Designing a minibinder against an Actinomycetes phosphotransferase

The target was a phosphotransferase enzyme family protein from Actinomycetes.

Target sequence: MLEAVARQYAALLSGLATAGAGRAVLPEVSADRWREFAARVRAELFPLMSFTGRERAERELGALDVLPYLTTAVVHGDLGAENVLWEWVRGVPRLSGVVDWDEVALGDPAEDLAAIGASYGEGLLGRVLALSGLSGGGVVERISAIRATFAFQQALYAWHDGDEGELADGLAGYR

Starting minibinder sequence: MKLKAYDLITKEIDDELVFYLYLEYDDKKYILAFNKKNVQVYEYDEEKDELKLIAKNGDDLIIAEL

This is the structural model for those sequences.
């Protein structure tokens, strides 16, 4: 069961990387995206954090400063479990589709891997890395840095939507 | 098109998944067909109802019933 899911995610991500190498006709992520993201977090979320929370946030945002600018793969950009569709074929899960490609761009495959890790945990992520051939080049460190941003992304969306429950949930570790 | 419900769909061919990503960028529609080793990128010409191959790496993939 786990291996069947991992194999299909690995095929998807390997294929997206192959499509990026073919220079698909897509926009590249902005070279400034993480710098601009960090600026938004500092401006909009830091006033809502404790002193200790801001110290943690600064360390996590600092990890973004050392991320390389990569445009080597087609990246979904929001590859959460709710956007991946499965069907059962003779008792085995079959990946049938992926929706919500509004963030699609040429970028770093670590972003989609980070979303898989956040949705499924380290066991599945590890198998996907091993099966996809995407496990080298410092990808584990990039995945970690990107995963640390997900609470901020949730909080920023919630802040703009006025969703106090989601905002509190996203900032729970920074209060 | 009958596939408007999904941005990416799959087909199993010879016990492997082939992925078909439908997307729109800069007011143009594209289909990316790929597996682990092969990719073909098509631009869809809505007026002619035709696919134009614009990039390829690897072997041909089956497009006929997308």
């Amino acid at each position: 069961m786990l291996e069947a899911v991992a194999r299909q995610y690995a095929a998807l991500l390997s294929g997206l990387a192959t499509a990026g190498a073919g220079r698909a006709v897509l926009p590249e992520v902005s070279a400034d995206r993480w710098r601009e993201f960090a600026a938004r977090v500092r401006a909009e979320l830091f006033p809502l954090m404790s002193f200790t929370g801001r110290e943690r946030a600064e360390r996590e945002l600092g990890a973004l400063d050392v991320l390389p600018y990569l445009t080597t793969a087609v990246v979904h950009g929001d590859l959460g479990a709710e956007n991946v569709l499965w069907e059962w074929v003779r008792g085995v899960p079959r990946l049938s589709g992926v929706v919500d490609w509004d963030e699609v761009a040429l970028g770093d495959p670590a972003e989609d891997l980070a979303a898989i890790g956040a949705s499924y945990g380290e066991g599945l992520l590890g198998r996907v890395l091993a099966l996809s051939g995407l496990s080298g080049g410092g990808v584990v460190e990039r995945i970690s840095a990107i995963r640390a941003t997900f609470a901020f992304q949730q909080a920023l969306y919630a802040w703009h939507d006025g969703d106090e429950g989601e905002l509190a949930d996203g900032l729970a570790g920074y209060r | 098109m009958k596939l408007k419900a999904y941005d990416l769909i799959t087909k199993e061919i010879d016990d492997e998944l082939v992925f078909y990503l439908y997307l729109e960028y800069d007011d143009k529609k594209y289909i990316l067909a790929f597996n682990k080793k092969n990719v073909q990128v098509y631009e869809y010409d809505e007026e002619k109802d035709e696919l134009k191959l614009i990039a390829k790496n690897g072997d041909d993939l089956i497009i006929a019933e997308l």

All structures here were computer models, and every effect on binding was predicted from them rather than measured.

The first design changed threonine 10 to tyrosine, in the binder's first strand, and ranked far lower than the start. Thr10 had rested against target Leu95 and Ser96 and hydrogen bonded to the Leu95 backbone. With tyrosine, the binder could not be placed reliably on the target, suggesting that the site had no room for a large ring. The starting sequence remained the working design.

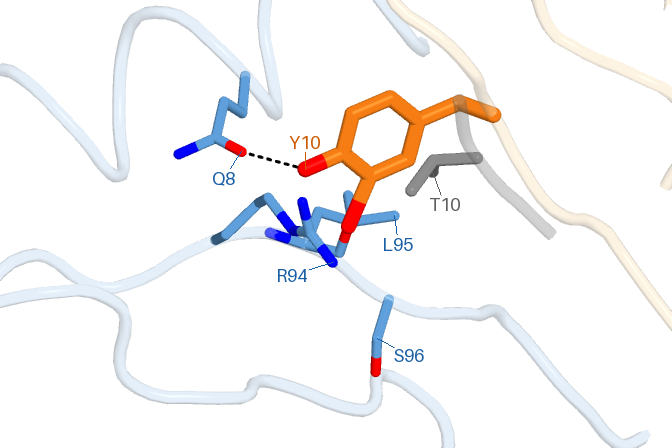
Binder threonine 10 to tyrosine near target Arg94, Leu95 and Ser96, with the old side chain in gray, the new one in orange and target residues in blue. Here and below, any dashes link polar atoms that lie close in one sampled model; the discussion ignores those that don't recur across predictions.

Changing phenylalanine 34 to asparagine, in the third strand, gave a much poorer predicted binder. Phe34 had covered Leu12, Gly15 and Leu16 on a target helix, and the variant had no dependable binding mode. A glycine leaves a shallow hollow on a helix, which a ring probably filled better than a short polar amide could. Phe34 stayed.

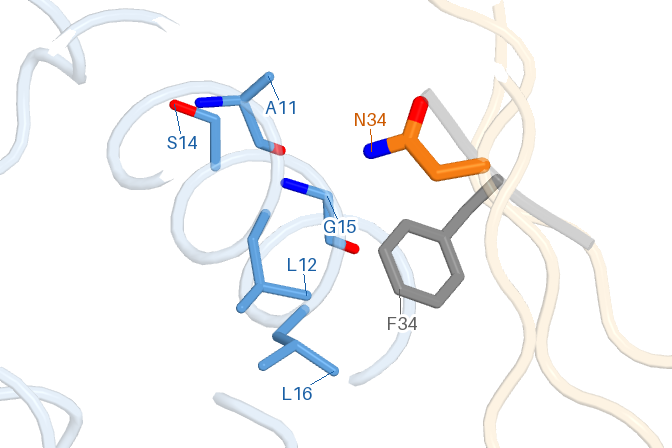
Binder phenylalanine 34 to asparagine, overlaid on the earlier pose, beside target Leu12, Gly15 and Leu16.

The next design combined leucine 21 to phenylalanine in the second strand, lysine 36 to histidine in a loop, and valine 39 to aspartate in the fourth strand. It was expected to reduce affinity greatly and was dropped. Binder Leu21 had touched target Trp101, Lys36 had met target Ala11, Ser14 and Thr18, and Val39 had lain against target Thr18 and Ala19. The new complex was too uncertain to interpret. Crowding at 21 or a partly buried charge at 39 was plausible, but no single change could be blamed.

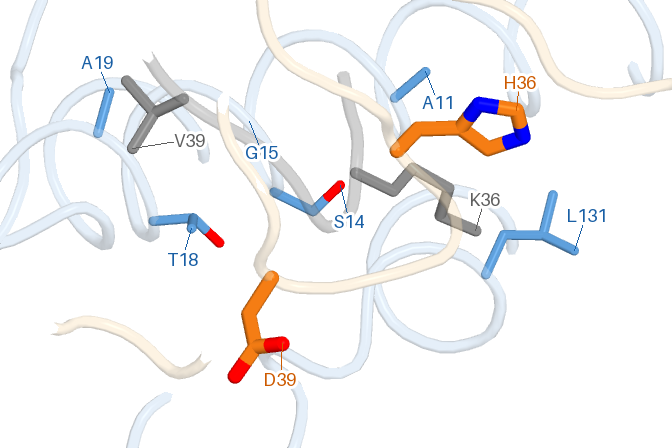
Binder lysine 36 to histidine and valine 39 to aspartate, near target Ala11, Ser14, Thr18 and Ala19.

Threonine 10 to alanine was expected to enhance affinity. Ala10 gave up the hydrogen bond to target Leu95, stayed in contact with Leu95 and Ser96, and formed a new bond between its own backbone and that of Ser96. The smaller side chain may have let the binder's strand pair more closely with the target's. This became the working design.

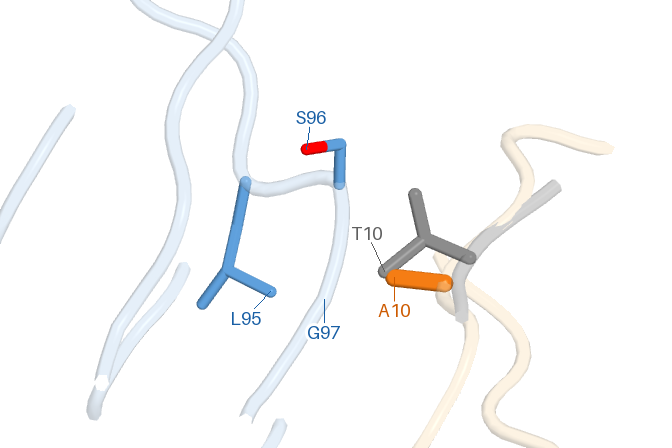
Binder threonine 10 to alanine, beside target Leu95, Ser96 and Gly97.

With tyrosine 25 changed to histidine in the second strand, the design ranked about the same. In the working design, binder Tyr25 touched target Val25. Histidine made no lasting contact, and binder Asp7 also lost touch with target Val99. The tyrosine contact therefore seemed to contribute little, and the change was not kept.

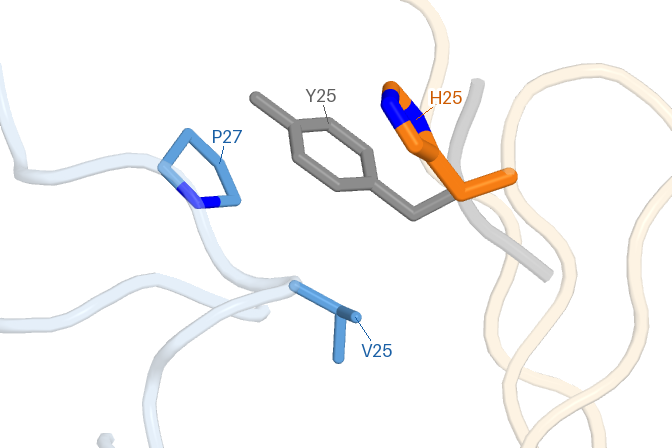
Binder tyrosine 25 to histidine, near target Val25 and Pro27.

Valine 41 to leucine, in the fourth strand, produced a better predicted binder. Neither residue consistently reached the target. Elsewhere, binder Leu3 lost its contact with target Val104, and binder Tyr25 and Tyr30 lost theirs with target Val25, so the contacts did not explain the gain. Leu41 joined Ala10 in the working design.

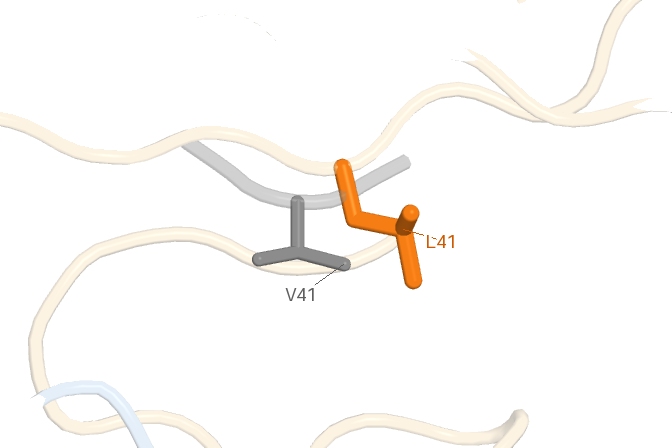
Binder valine 41 to leucine, with no target residue near enough to show.

When leucine 8 was changed to valine in the first strand, the design ranked far lower. Both residues made a main-chain hydrogen bond with target Val98 and touched Val98 and Trp101, so no lost partner accounted for the drop. Valine is shorter and branches closer to the backbone, and it may have filled this hydrophobic site less completely. Leu8 was retained.

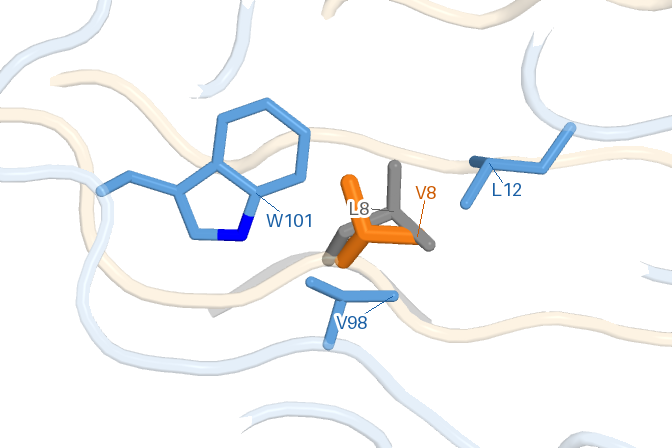
Binder leucine 8 to valine, among target Leu12, Val98 and Trp101.

Phenylalanine 34 to arginine was expected to reduce affinity sharply. In the working design the ring lay over target Gly15, Leu16 and Ala19, whereas arginine left the binder without a trustworthy placement. Along with the asparagine result, this suggested that the nonpolar patch accepted polar side chains poorly, whether short or long. The change was discarded.

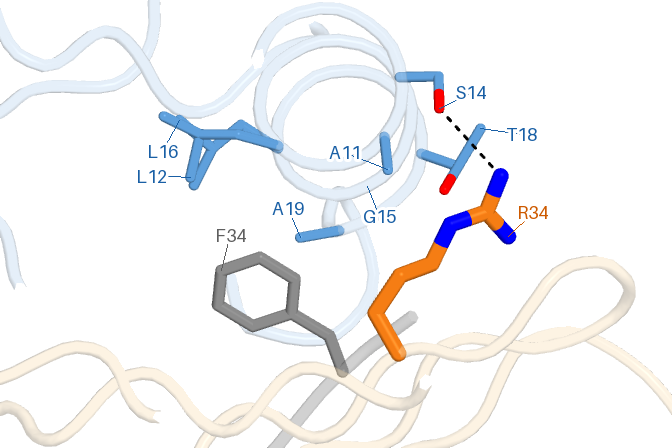
Binder phenylalanine 34 to arginine, beside target Gly15, Leu16 and Ala19.

Leucine 3 to isoleucine, in the N-terminal loop, came together with phenylalanine 34 to methionine and lysine 36 to glutamine. This design ranked lower and was set aside. Ile3 kept target Leu26 and Pro27 and added Val25. Met34 held on to target Gly15 and Leu16 but lost Ala19, while Gln36 touched target Ala11 and Ser14 without the earlier backbone hydrogen bond to Thr18. Binder Tyr30 and Leu41 also reached target Val25, and binder Leu32 reached target Ala19. The losses along the helix may have outweighed these additions, though the changes could not be judged separately.

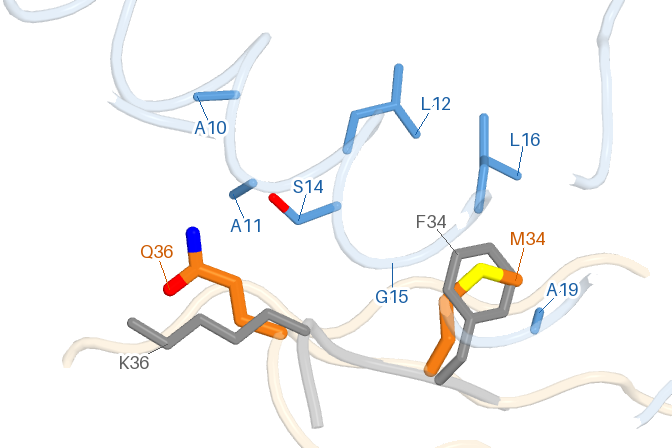
Binder phenylalanine 34 to methionine and lysine 36 to glutamine, near target Ala11, Ser14, Gly15, Leu16 and Ala19.

A design carrying leucine 21 to tryptophan, phenylalanine 34 to methionine and isoleucine 63 to lysine was a much poorer predicted binder. Trp21 touched target Val74 and Val104 as well as Trp101, Met34 again lost target Ala19, and loop position 63 stayed clear of the interface with either residue. The binder also moved on the target. The bulky indole might have pushed it out of place, but that change was not tested alone. None of the three was kept.

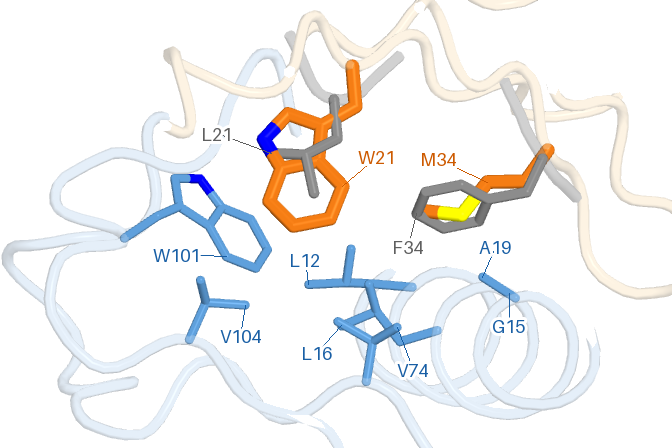
Binder phenylalanine 34 to methionine and leucine 21 to tryptophan, with target Gly15, Leu16, Val74, Trp101 and Val104.

Alanine 10 to valine, tyrosine 25 to lysine and valine 39 to serine were made together, and the combination was expected to enhance affinity. Val10 still lay against target Leu95 and Ser96, although the backbone bond to Ser96 disappeared. Where Tyr25 no longer had a steady partner, Lys25 touched target Val25 and hydrogen bonded to its backbone. Ser39 gave up target Thr18, kept Ala19, and hydrogen bonded to the backbone of Gly20 and Ala21.

Binder Tyr30 also regained target Val25, and binder Leu32 met target Ala21 and Gly22. Glycine and alanine leave the main chain accessible, which could explain why a small hydroxyl suited this stretch, but the gain belonged to the set as a whole. All three changes entered the working design alongside Leu41.

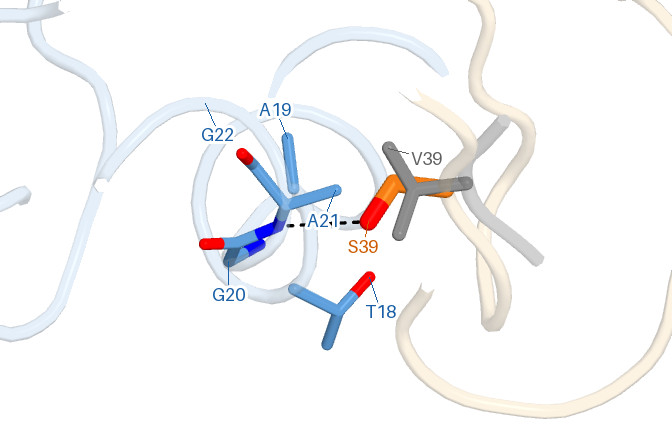
Binder valine 39 to serine, beside target Thr18, Ala19, Gly20, Ala21 and Gly22.

Tyrosine 22 to phenylalanine, in the second strand, left predicted affinity essentially unchanged. Neither ring made a persistent contact with the target, so removing the hydroxyl presumably cost the interface nothing. The working design kept Tyr22.

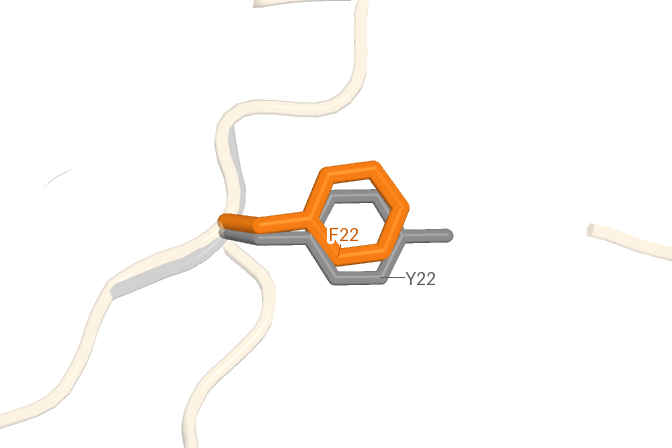
Binder tyrosine 22 to phenylalanine, with no target residue within drawing range.

Changing aspartate 7 to isoleucine, in the loop before the first strand, made the design rank far lower. Asp7 had touched target Val99, and the variant yielded no credible complex. A hydrophobic neighbor was evidently not enough reason to use a hydrophobic residue. Aspartate may have supported the loop shape leading into binder Leu8, though the contacts did not establish this. Asp7 stayed.

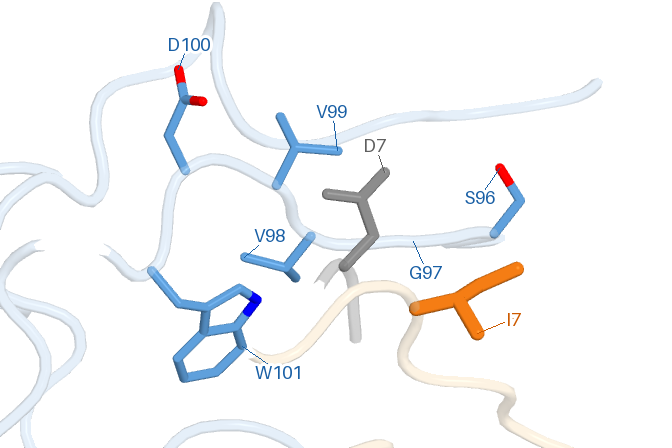
Binder aspartate 7 to isoleucine, near target Val98, Val99, Asp100 and Trp101.

Leucine 41 to valine, which restored the starting residue, ranked about level with the working design. By now Leu41 touched target Ala21 and Val25, and valine did the same, although binder Leu32 lost its contact with target Ala21. Leucine's earlier advantage thus appeared to depend on the surrounding sequence. The working design kept Leu41.

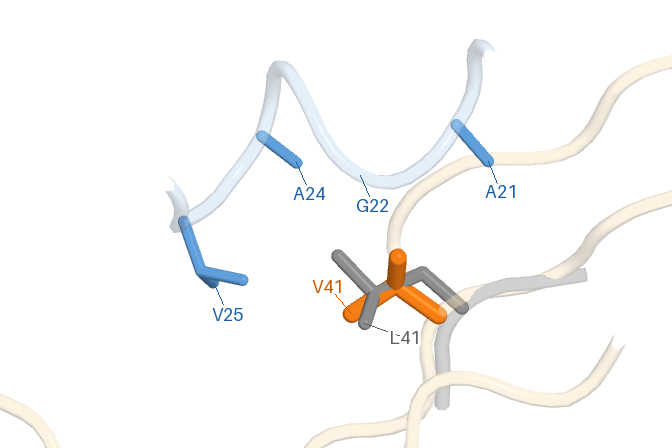
Binder leucine 41 to valine, beside target Ala21, Gly22, Ala24 and Val25.

Leucine 8 to asparagine was expected to reduce affinity by a wide margin. Leu8 had paired its backbone with target Val98 while its side chain sat against Val98 and Trp101. With asparagine, the binder's position became uncertain. Since nonpolar but shorter valine had also fared badly, the site seemed to need both the reach and the hydrophobicity of leucine, which was retained.

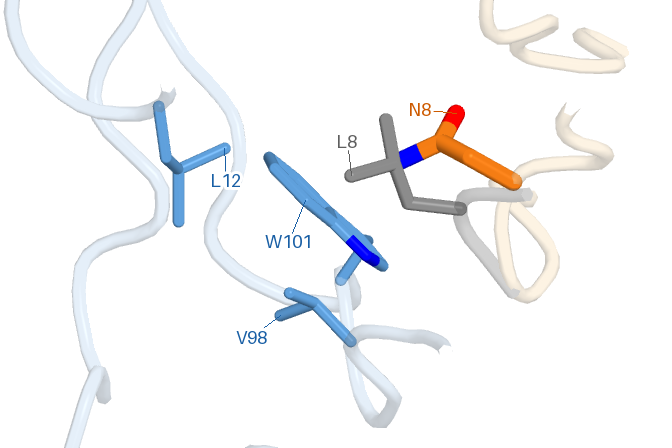
Binder leucine 8 to asparagine, superimposed on the earlier pose, with target Leu12, Val98 and Trp101.

Another design changed aspartate 7 to asparagine, tyrosine 30 to phenylalanine in the third strand, and serine 39 to asparagine. It was a far poorer predicted binder and was dropped. Asp7 had touched target Val99, Tyr30 had touched target Val25, and Ser39 had bonded to the target backbone at Gly20 and Ala21. No reliable arrangement emerged afterward. Asparagine may have fitted poorly in serine's place, but losing the charge at 7 or the hydroxyl at 30 could also have mattered.

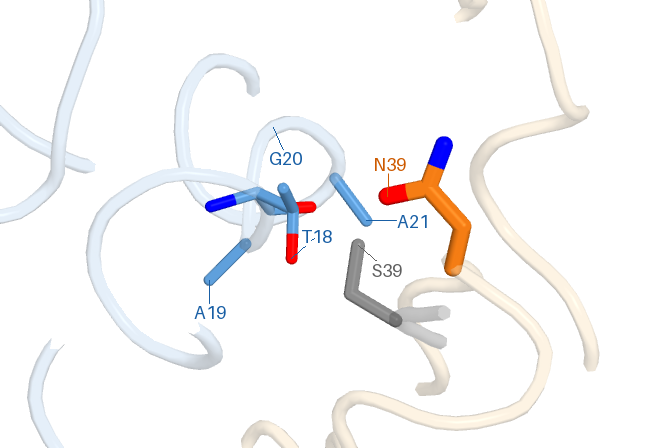
Binder serine 39 to asparagine, overlaid on the earlier pose, near target Thr18, Ala19, Gly20 and Ala21.

Leucine 21 to valine ranked far lower than the working design. Val21 still touched target Trp101, and binder Leu3 gained a contact with target Leu26, so the contacts offered no clear cause. As at position 8, the shorter side chain may have met the tryptophan ring less snugly. Leu21 stayed.

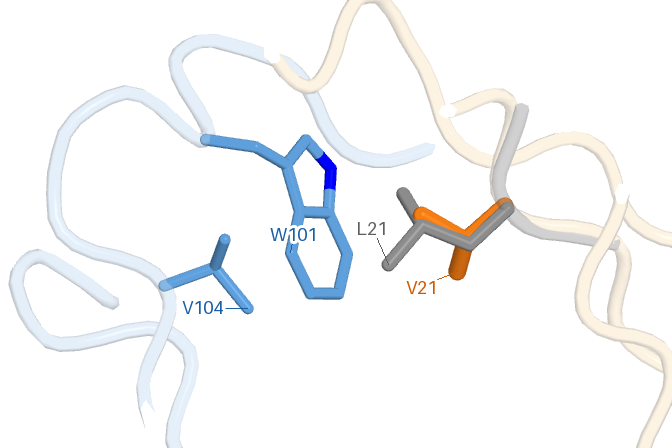
Binder leucine 21 to valine, beside target Trp101 and Val104.

Lysine 25 to methionine, serine 39 to valine and leucine 41 to alanine, made together, were expected to reduce affinity severely. Lys25 had hydrogen bonded to target Val25, Ser39 had done so with target Gly20 and Ala21, and Leu41 had leaned on target Ala21 and Val25. The variant could not be positioned with confidence. Removing two polar groups while shrinking a hydrophobic side chain probably loosened this side of the interface, though each change's share was unknown. The working design stood.

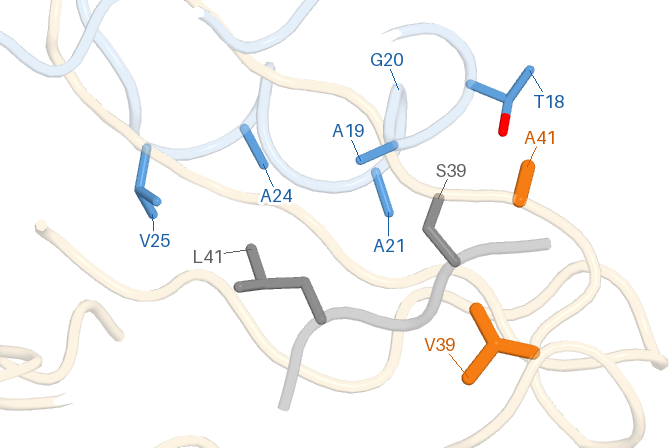
Binder serine 39 to valine and leucine 41 to alanine, superimposed on the earlier pose, near target Ala19, Gly20, Ala21 and Val25.

The best design overall differed from the start by threonine 10 to valine, tyrosine 25 to lysine, valine 39 to serine and valine 41 to leucine. It ranked far higher than the start, and its interface was modelled with confidence.

Final minibinder sequence: MKLKAYDLIVKEIDDELVFYLYLEKDDKKYILAFNKKNSQLYEYDEEKDELKLIAKNGDDLIIAEL

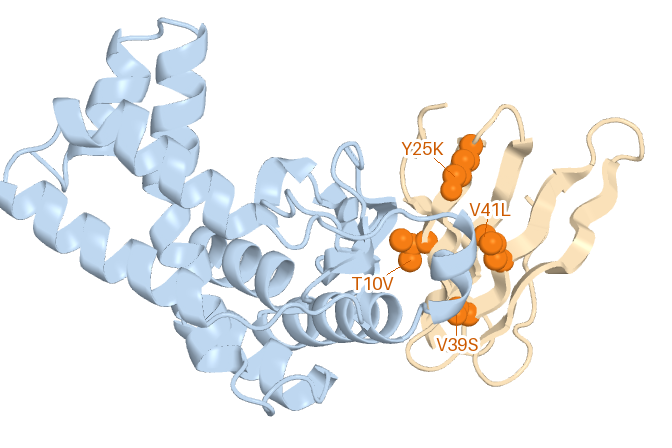
The whole final complex, with the target in pale blue, the binder in pale orange and side chains that differ from the start as orange spheres.

For this target, the predictions favored a binder that paired its first strand with the target's backbone at Val98 and kept closely fitted hydrophobic anchors. These were Leu8 against target Val98 and Trp101, Leu21 against target Trp101, and Phe34 over target Gly15, Leu16 and Ala19. They also favored aspartate at binder position 7 and a compact residue, alanine or valine, at 10. Binder Glu12 formed a salt bridge with target Arg94, and binder Phe19 lay against target Ala11 and Leu12, but neither was varied, so their importance remained untested.

Along target Ala19 to Val25, the favored design offered hydrogen bonds to the target's backbone through Ser39 and Lys25, although their benefit was seen only together with Val10. In that setting, leucine and valine served about equally at binder position 41. The predictions disfavored shortening either anchoring leucine to valine, and they went against polar residues at 8 or 34, tyrosine at 10 and isoleucine at 7. Aromatic residues at 21, methionine at 34, and aspartate or asparagine at 39 appeared only in lower-ranking combinations, so the case against each was less certain.